Designing a minibinder against a DUF2452 protein

The target is a DUF2452 domain-containing protein from Methylotuvimicrobium.

Target sequence, possibly a single domain of the protein: MSSHGQSPNPQGKGLLPVLDALYSVTRGLNVPAKPLNRIADELFTSLFVLSSAIKFKPVLGQCYWLYRKPDGYRLSLIAPEQWPEAQSGLYVGQCELQNDLTWSLELSEGCLGNSVLMVEIARQREDFDRQLQVVDCIEDALPTYSETLPFYARVLASGLACSLGQSMYKRGITGLSYNQIQRREIANL

Starting binder sequence: MKEKYIKMLKEALEMFKEQVKSVEKDGMSPKDRKEELKNIFEEFEEQLEFLIFMLEKEEEEEQ

A model of the two together, with the target as the first chain:
Amino acid sequence: MSSHGQSPNPQGKGLLPVLDALYSVTRGLNVPAKPLNRIADELFTSLFVLSSAIKFKPVLGQCYWLYRKPDGYRLSLIAPEQWPEAQSGLYVGQCELQNDLTWSLELSEGCLGNSVLMVEIARQREDFDRQLQVVDCIEDALPTYSETLPFYARVLASGLACSLGQSMYKRGITGLSYNQIQRREIANL
Amino acid sequence: MKEKYIKMLKEALEMFKEQVKSVEKDGMSPKDRKEELKNIFEEFEEQLEFLIFMLEKEEEEEQ
């Protein structure tokens, strides 16, 4: 009767295939130590892109385009010169999945000139910075596994955590709070 | 004119084929596979709807 009480995968359903895909993507991953400000910038940008609707498998080194629609952000295979705005939504910027599994985002001229959108993005960055400053250990700001995300989004979020976690480890800041790291950075100046 | 849309359609089709191949090759649960295939079909459908829209717009402008 108690056969329902135990899962062969106690960490959650579907974790083993994600771990297998993660090993494939992270094999040979060797990222540098990075100062906290660079880690924060890359983490925010990557989480911002990964929070969008992604309906395909992103490829390392490929460019994609981010759009803002009434119901949220969407990552697209179609460049803005190919879309009328009514169908694509507001063009936010060009993304790239980088070899270290972080995302870059270059905001478009249209986005930079859109005060409502820029305020929205700035508020999200402020919320992120607040969270970064209150975690007990800096690595607690890294994304955790979520069963509710699509498969490739789960793999990429885990890959991001692996990449920036490695940078934190090599920087020697693992286990430290934001304030402890800042004090160390000032002392080393 | 016509060559532009043929090129865009060929690119969309090639992307679709590569995406389906990846979903079939990558290890994932049947539930995850079904969801990722659904996503890829929706993305491809959107590309086709856009191309159809552009072709219809061009035809109207020529009349």

All structures and shifts in binding described here are computational predictions, and none was checked by measurement.

1. The starting design served as the template for D32->E. In the binder's second helix, D32 rested against target F151 and formed a salt bridge with target R154. Predicted binding was much weaker. Glutamate kept both interactions, but binder E36 lost its hydrogen bond to the backbone of target Y152. The extra methylene may have nudged the helix out of place, so the right charge alone did not seem to be enough.

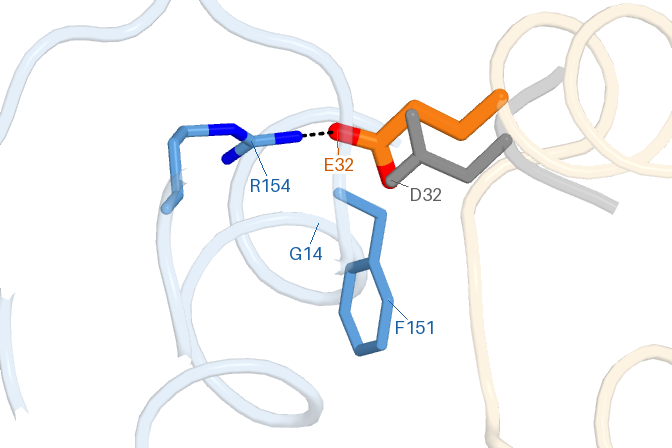
D32->E near target G14, F151 and R154, with the old side chain in gray, the new one in orange and target residues in blue. Dashes in these pictures mark polar contacts in a single prediction; the text follows the consensus of the predictions, so the two can differ.

2. This variant combined D26->F + F50->W. D26, in the loop between the binder's helices, paired with target K57 and hydrogen-bonded to target Y152, while F50, in the second helix, lay against target Q82, W83 and P84. The pair was predicted to diminish binding sharply. No reliable bound arrangement emerged, leaving it unclear whether the lost charge, the added bulk or both were responsible.

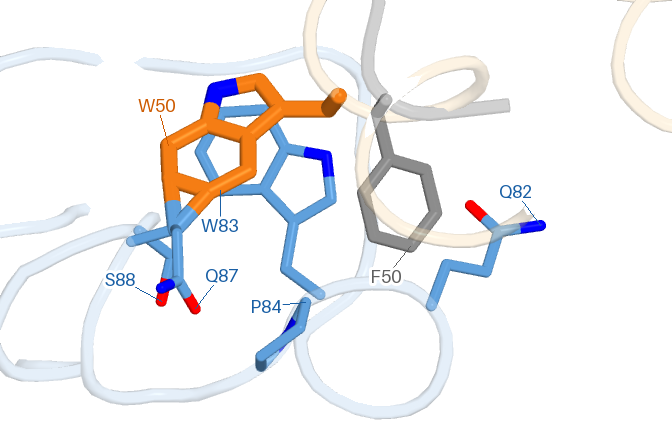
F50->W with target Q82, W83, P84, Q87 and S88.

3. Next came G27->F + D32->V. The binder's loop glycine only grazed target P17 and F151, and D32 bridged to target R154 beside F151. Predicted binding was far weaker. The new phenylalanine reached target L16, P17 and D20, and valine still touched F151, but the salt bridge was gone. Target Y152 also lost its packing with binder M28 and its backbone hydrogen bond with binder E36. Either change could have disturbed this region.

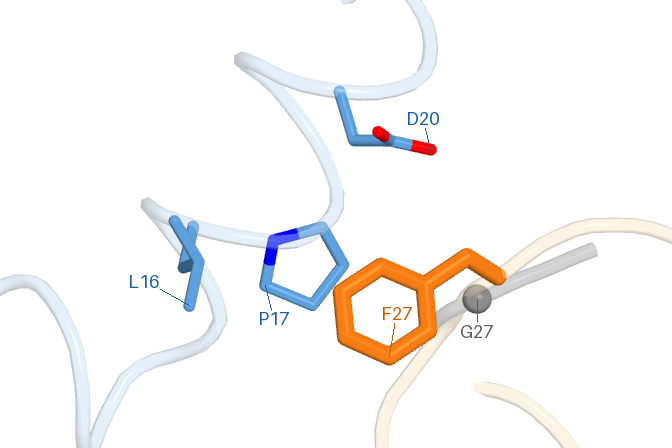
G27->F with target L16, P17 and D20.

4. F53->L altered a residue late in the binder's second helix that leaned on target P84 and Q87. Predicted binding stayed about the same, and the template was retained. Leucine touched Q87 but no longer P84, which suggests that an aromatic ring was not essential at this edge of the interface.

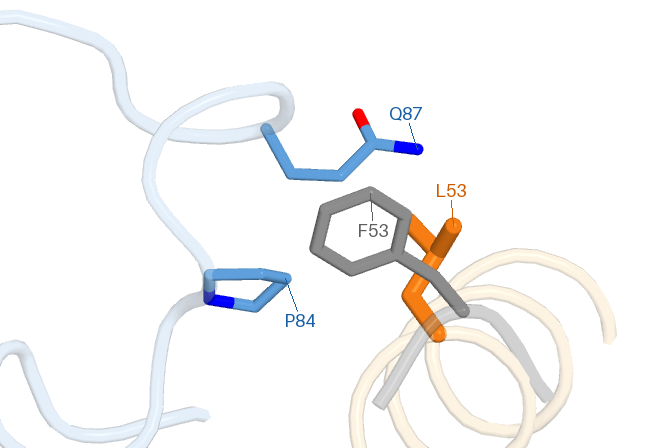
F53->L with target P84 and Q87.

5. The change E36->Q concerned a glutamate in the binder's second helix that lay against target F151 and Y152 and hydrogen-bonded to the backbone of both. It was predicted to diminish binding. Glutamine kept only the packing on Y152, and binder V23 and E46 slipped away from target Y152 and W83, respectively. A carboxylate can accept hydrogen bonds through both oxygens, and the similarly sized amide was probably a poorer partner for this stretch of backbone.

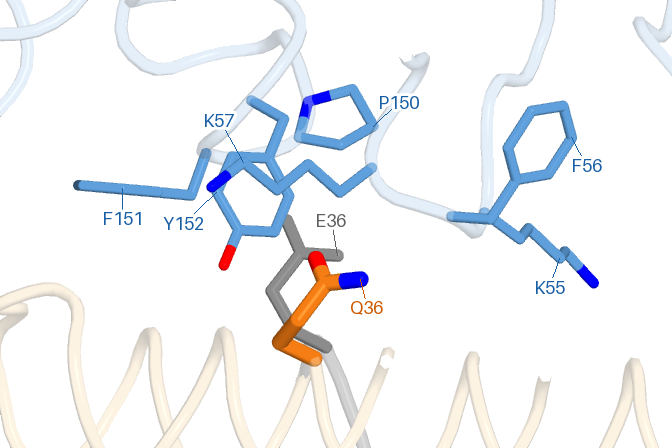
E36->Q with target K55, F56, K57, P150, F151 and Y152.

6. D26->M replaced the binder's loop aspartate, which linked target K57 and Y152 through a salt bridge and a hydrogen bond. Predicted binding became much weaker. Methionine made neither bond and settled against target F151, while Y152 lost its contact with binder V23 and its backbone hydrogen bond to binder E36. The aspartate's polar bonds likely held the loop in a way that hydrophobic contact could not.

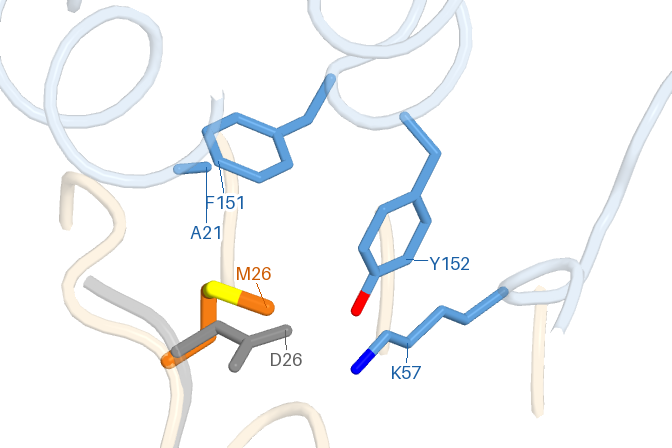
D26->M with target A21, K57, F151 and Y152.

7. V23->M + I40->E changed both binder helices. V23, in the first, touched target Y152, and I40, in the second, only brushed target K55. This variant had weaker predicted binding. Methionine stayed on Y152, and glutamate met target F56 and hydrogen-bonded to the backbone of target K57. Binder S22 and D26 also gained contacts, though binder F50 left target P84. These contacts do not explain the decline, although a charge in place of isoleucine might have unsettled the packing between the helices.

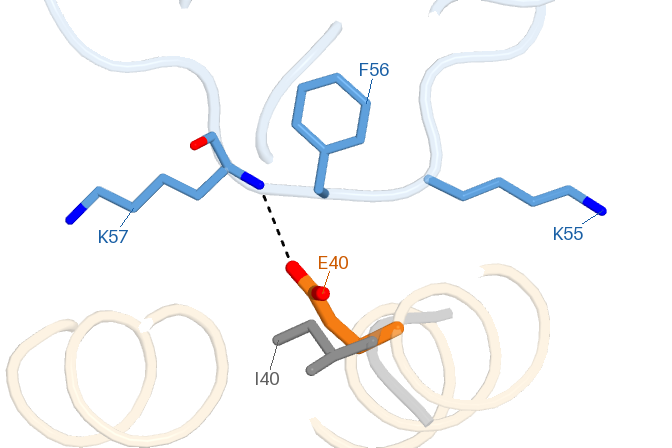
I40->E with target K55, F56 and K57.

8. D32->L put a hydrophobic residue of similar shape where the binder's aspartate met target F151 and R154. The change was predicted to diminish binding greatly. The complex could not be modelled with confidence, so no new contacts could be read. Leucine cannot pair with an arginine, which plausibly contributed.

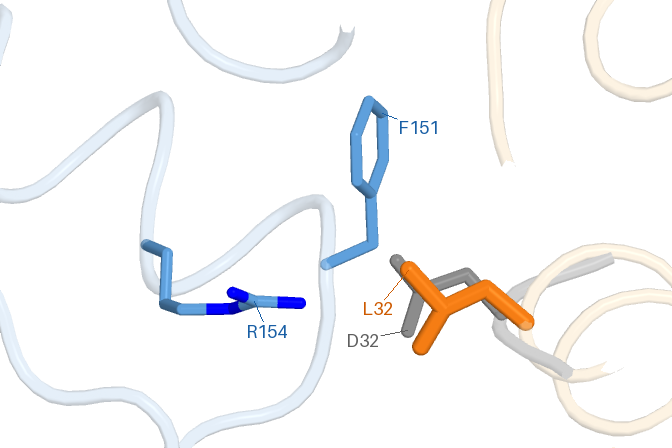
D32->L with target F151 and R154.

9. Aromatic side chains entered with Q19->W + M28->F. Q19, in the binder's first helix, sat against target F56 and K57 and hydrogen-bonded to the K57 backbone; M28, in the loop, covered target F151 and Y152. Predicted binding was considerably weaker. Tryptophan touched target F56 and L77 without that hydrogen bond, and phenylalanine kept methionine's partners. Among other shifts, binder E36 lost its bond to the Y152 backbone. The larger rings may have displaced the binder, though their separate effects were unresolved.

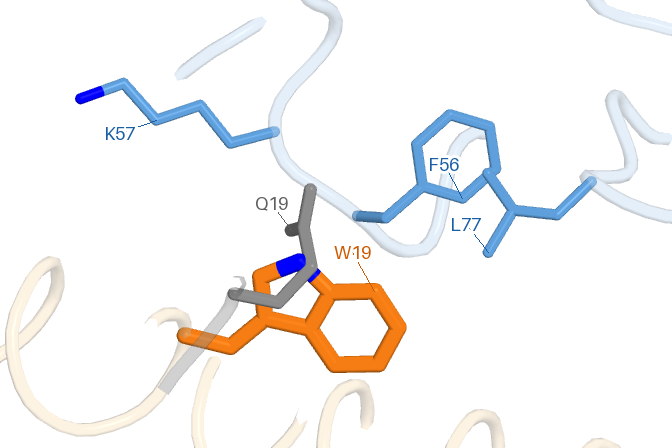
Q19->W with target F56, K57 and L77.

10. In D26->N + E42->D, the original residues both formed salt bridges: binder D26 with target K57, alongside its hydrogen bond to target Y152, and binder E42, in the second helix, with target K55. The result was far weaker predicted binding. The shortened residue 42 still reached K55 and asparagine still bonded to Y152, but the K57 bridge and binder E36's bond to the Y152 backbone disappeared. A need for negative charge at position 26 would fit the other variants there, although this pair did not isolate it.

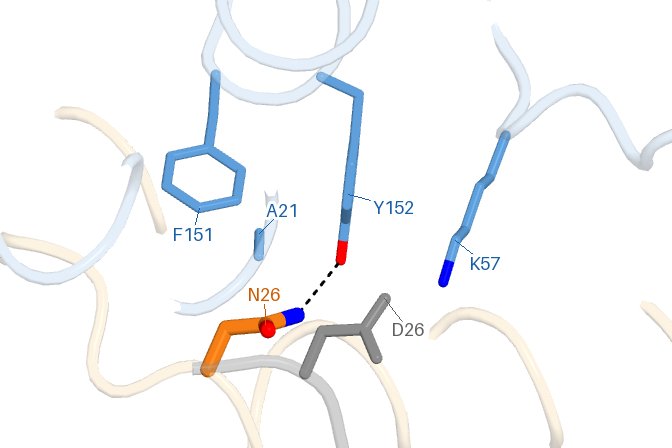
D26->N with target A21, K57, F151 and Y152.

11. S22->F enlarged a residue in the binder's first helix that made only glancing contact with target K57 and Y152. It was predicted to boost binding, and the variant became the template. The ring lay against target K57 and V59, probably covering the lysine's hydrocarbon stem and the valine as serine could not. That apparently outweighed the packing lost by binder V23, E46 and F50 on target Y152, W83 and Q82, respectively.

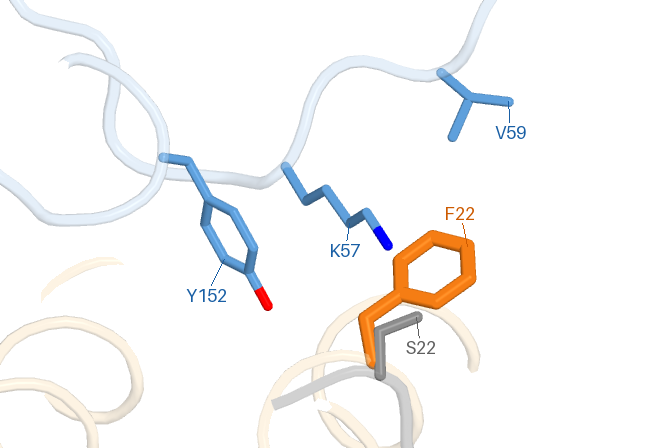
S22->F with target K57, V59 and Y152.

12. V23->L lengthened the neighboring binder residue, which in this template scarcely reached target Y152. Predicted binding was essentially unchanged, so the change was not carried forward. Leucine restored packing on Y152, and binder F50 regained target Q82, but these additions seemed to be worth little.

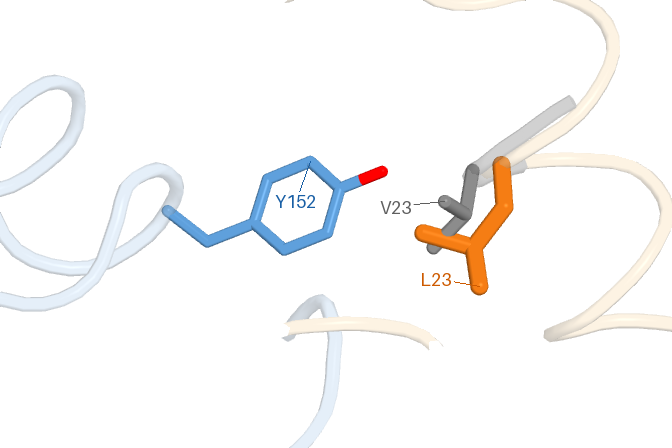
V23->L with target Y152.

13. N39->L + F50->G altered the binder's second helix, where N39 touched target K55 and F50 rested on target W83. Predicted binding was stronger, and both changes joined F22 in the new template. Leucine contacted target P150 as well as K55, and the glycine backbone hydrogen-bonded to target Q87. Binder F53 regained target P84, while binder M15 left target L77 and binder E46 lost its bridge to target K69. Leucine may have supplied useful hydrophobic cover and glycine a closer approach, but neither was tested alone.

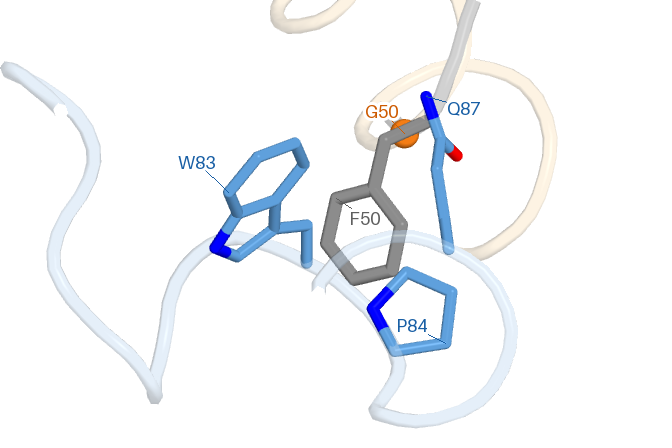
F50->G with target W83, P84 and Q87.

14. E36->R reversed the charge of the binder residue that gripped the backbone of target F151 and Y152. This was predicted to diminish binding severely. Arginine still touched Y152 but bonded to the backbone of target K55 instead. Binder F22 lost a backbone hydrogen bond to Y152, binder M28 left Y152, and binder L39 left target P150. As with glutamine, the likely problem was the missing carboxylate, here compounded by a long hydrogen-bond donor.

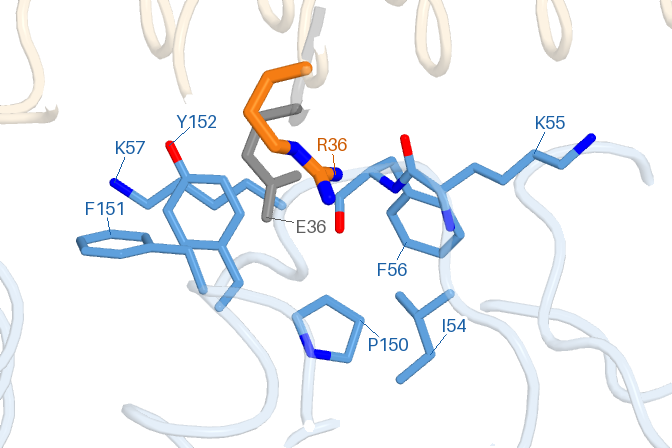
E36->R with target I54, K55, F56, K57, P150, F151 and Y152.

15. K57->E changed the binder's own K57, near the end of its second helix, which had no lasting contact with the target. Predicted binding held roughly steady, and the template stayed as it was. Glutamate also remained clear of the target, which probably explains the indifference to charge. Packing gained between binder E43 and target S76 brought no evident benefit.

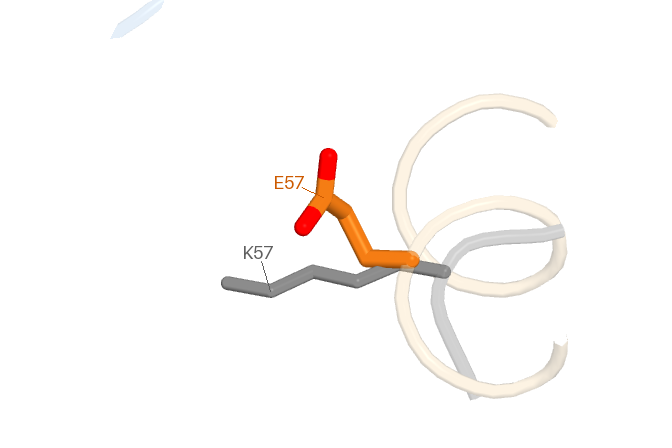
K57->E on the binder, with no target residue near enough to be drawn.

16. With Q19->F, a ring replaced the binder glutamine that lay on target F56 and K57 and bonded to the K57 backbone. Predicted binding was weaker. Phenylalanine kept both packing partners and added target L77, while binder I40 reached target F56 and binder E46 recovered its bridge to target K69. Like tryptophan earlier, however, it lacked the backbone hydrogen bond, which seemed to matter more than the extra contacts.

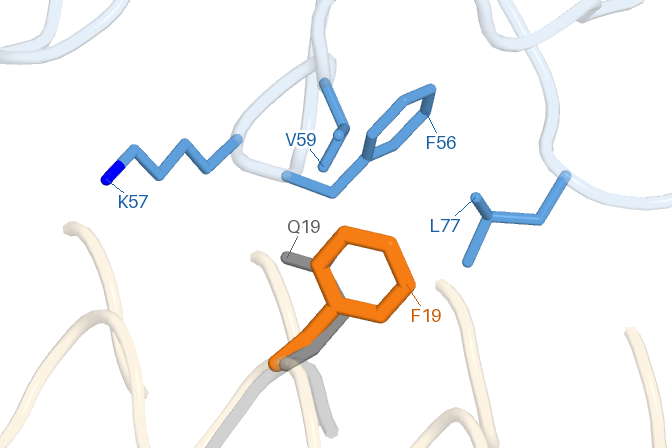
Q19->F with target F56, K57, V59 and L77.

17. D32->Y + E36->V replaced the binder acids that engaged target R154 and the backbone of target F151 and Y152. Predicted binding was much weaker, and no trustworthy placement of the binder was found. Removing both carboxylates probably undid the anchoring at this patch, consistent with the single changes at each position.

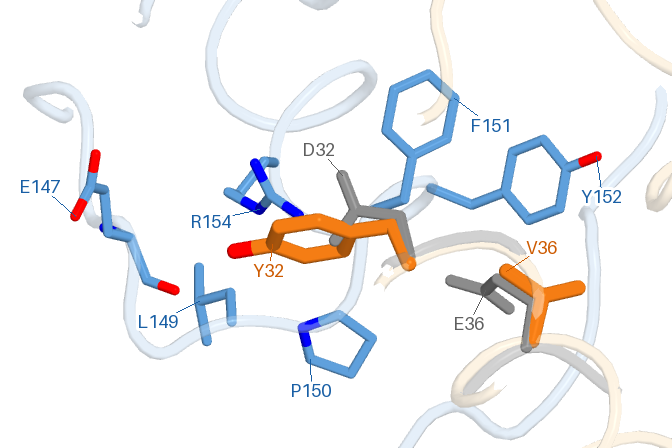
D32->Y + E36->V laid onto the template's pose, with target E147, L149, P150, F151, Y152 and R154.

18. D32->L was tried on the template carrying F22, L39 and G50, where the aspartate still met target F151 and R154. It was predicted to diminish binding, though less drastically than on the starting design. Leucine stayed against F151, but the salt bridge was lost, as was binder E36's hydrogen bond to the backbone of target Y152. The improved template may have cushioned the loss without removing the preference for aspartate.

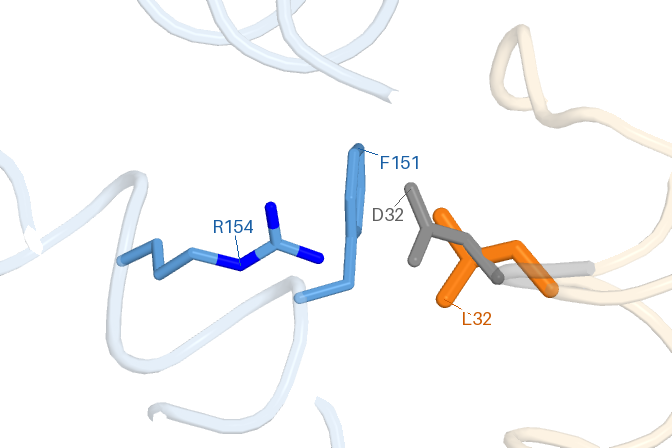
D32->L with target F151 and R154.

The best design overall was variant 13, which carried S22->F + N39->L + F50->G. Its predicted binding was much stronger than that of the starting design, and its interface was modelled with confidence.

Final binder sequence: MKEKYIKMLKEALEMFKEQVKFVEKDGMSPKDRKEELKLIFEEFEEQLEGLIFMLEKEEEEEQ

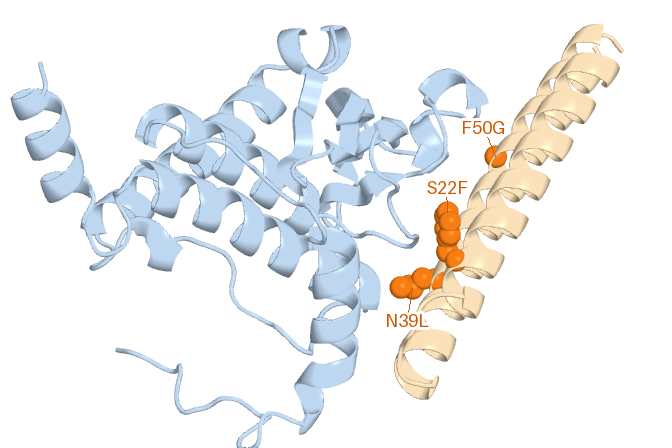
The final complex, with the target in pale blue, the binder in pale orange and the side chains that differ from the start as orange spheres.

For this target, the predictions favored precisely placed acids around its F151, Y152 and R154 and nearby K57. On the binder, that meant aspartate at 26 for K57 and Y152, aspartate at 32 for R154, and glutamate at 36 for the F151 and Y152 backbone, with M28 packed alongside. Binder position 19 did best as glutamine, bonded to the backbone of target K57.

Added hydrophobic contact was favored at binder position 22, where phenylalanine covered target K57 and V59. Leucine at 39, against target K55 and P150, and glycine at 50, close to target Q87, were favored as a pair. Binder E42 bridged to target K55, E43 and E46 to target R74, Q47 touched target I78, and M54 lay on target Q82, W83 and P84, though none of these was changed alone. Binder positions 23 and 53 tolerated leucine, and 57 tolerated a charge reversal.

The predictions argued against replacing the acids at binder positions 26, 32 and 36, even with close relatives, and against trading the hydrogen bond at 19 for aromatic bulk. Many weaker variants lost the bond between binder E36 and the backbone of target Y152, making it a useful feature to check in any new model.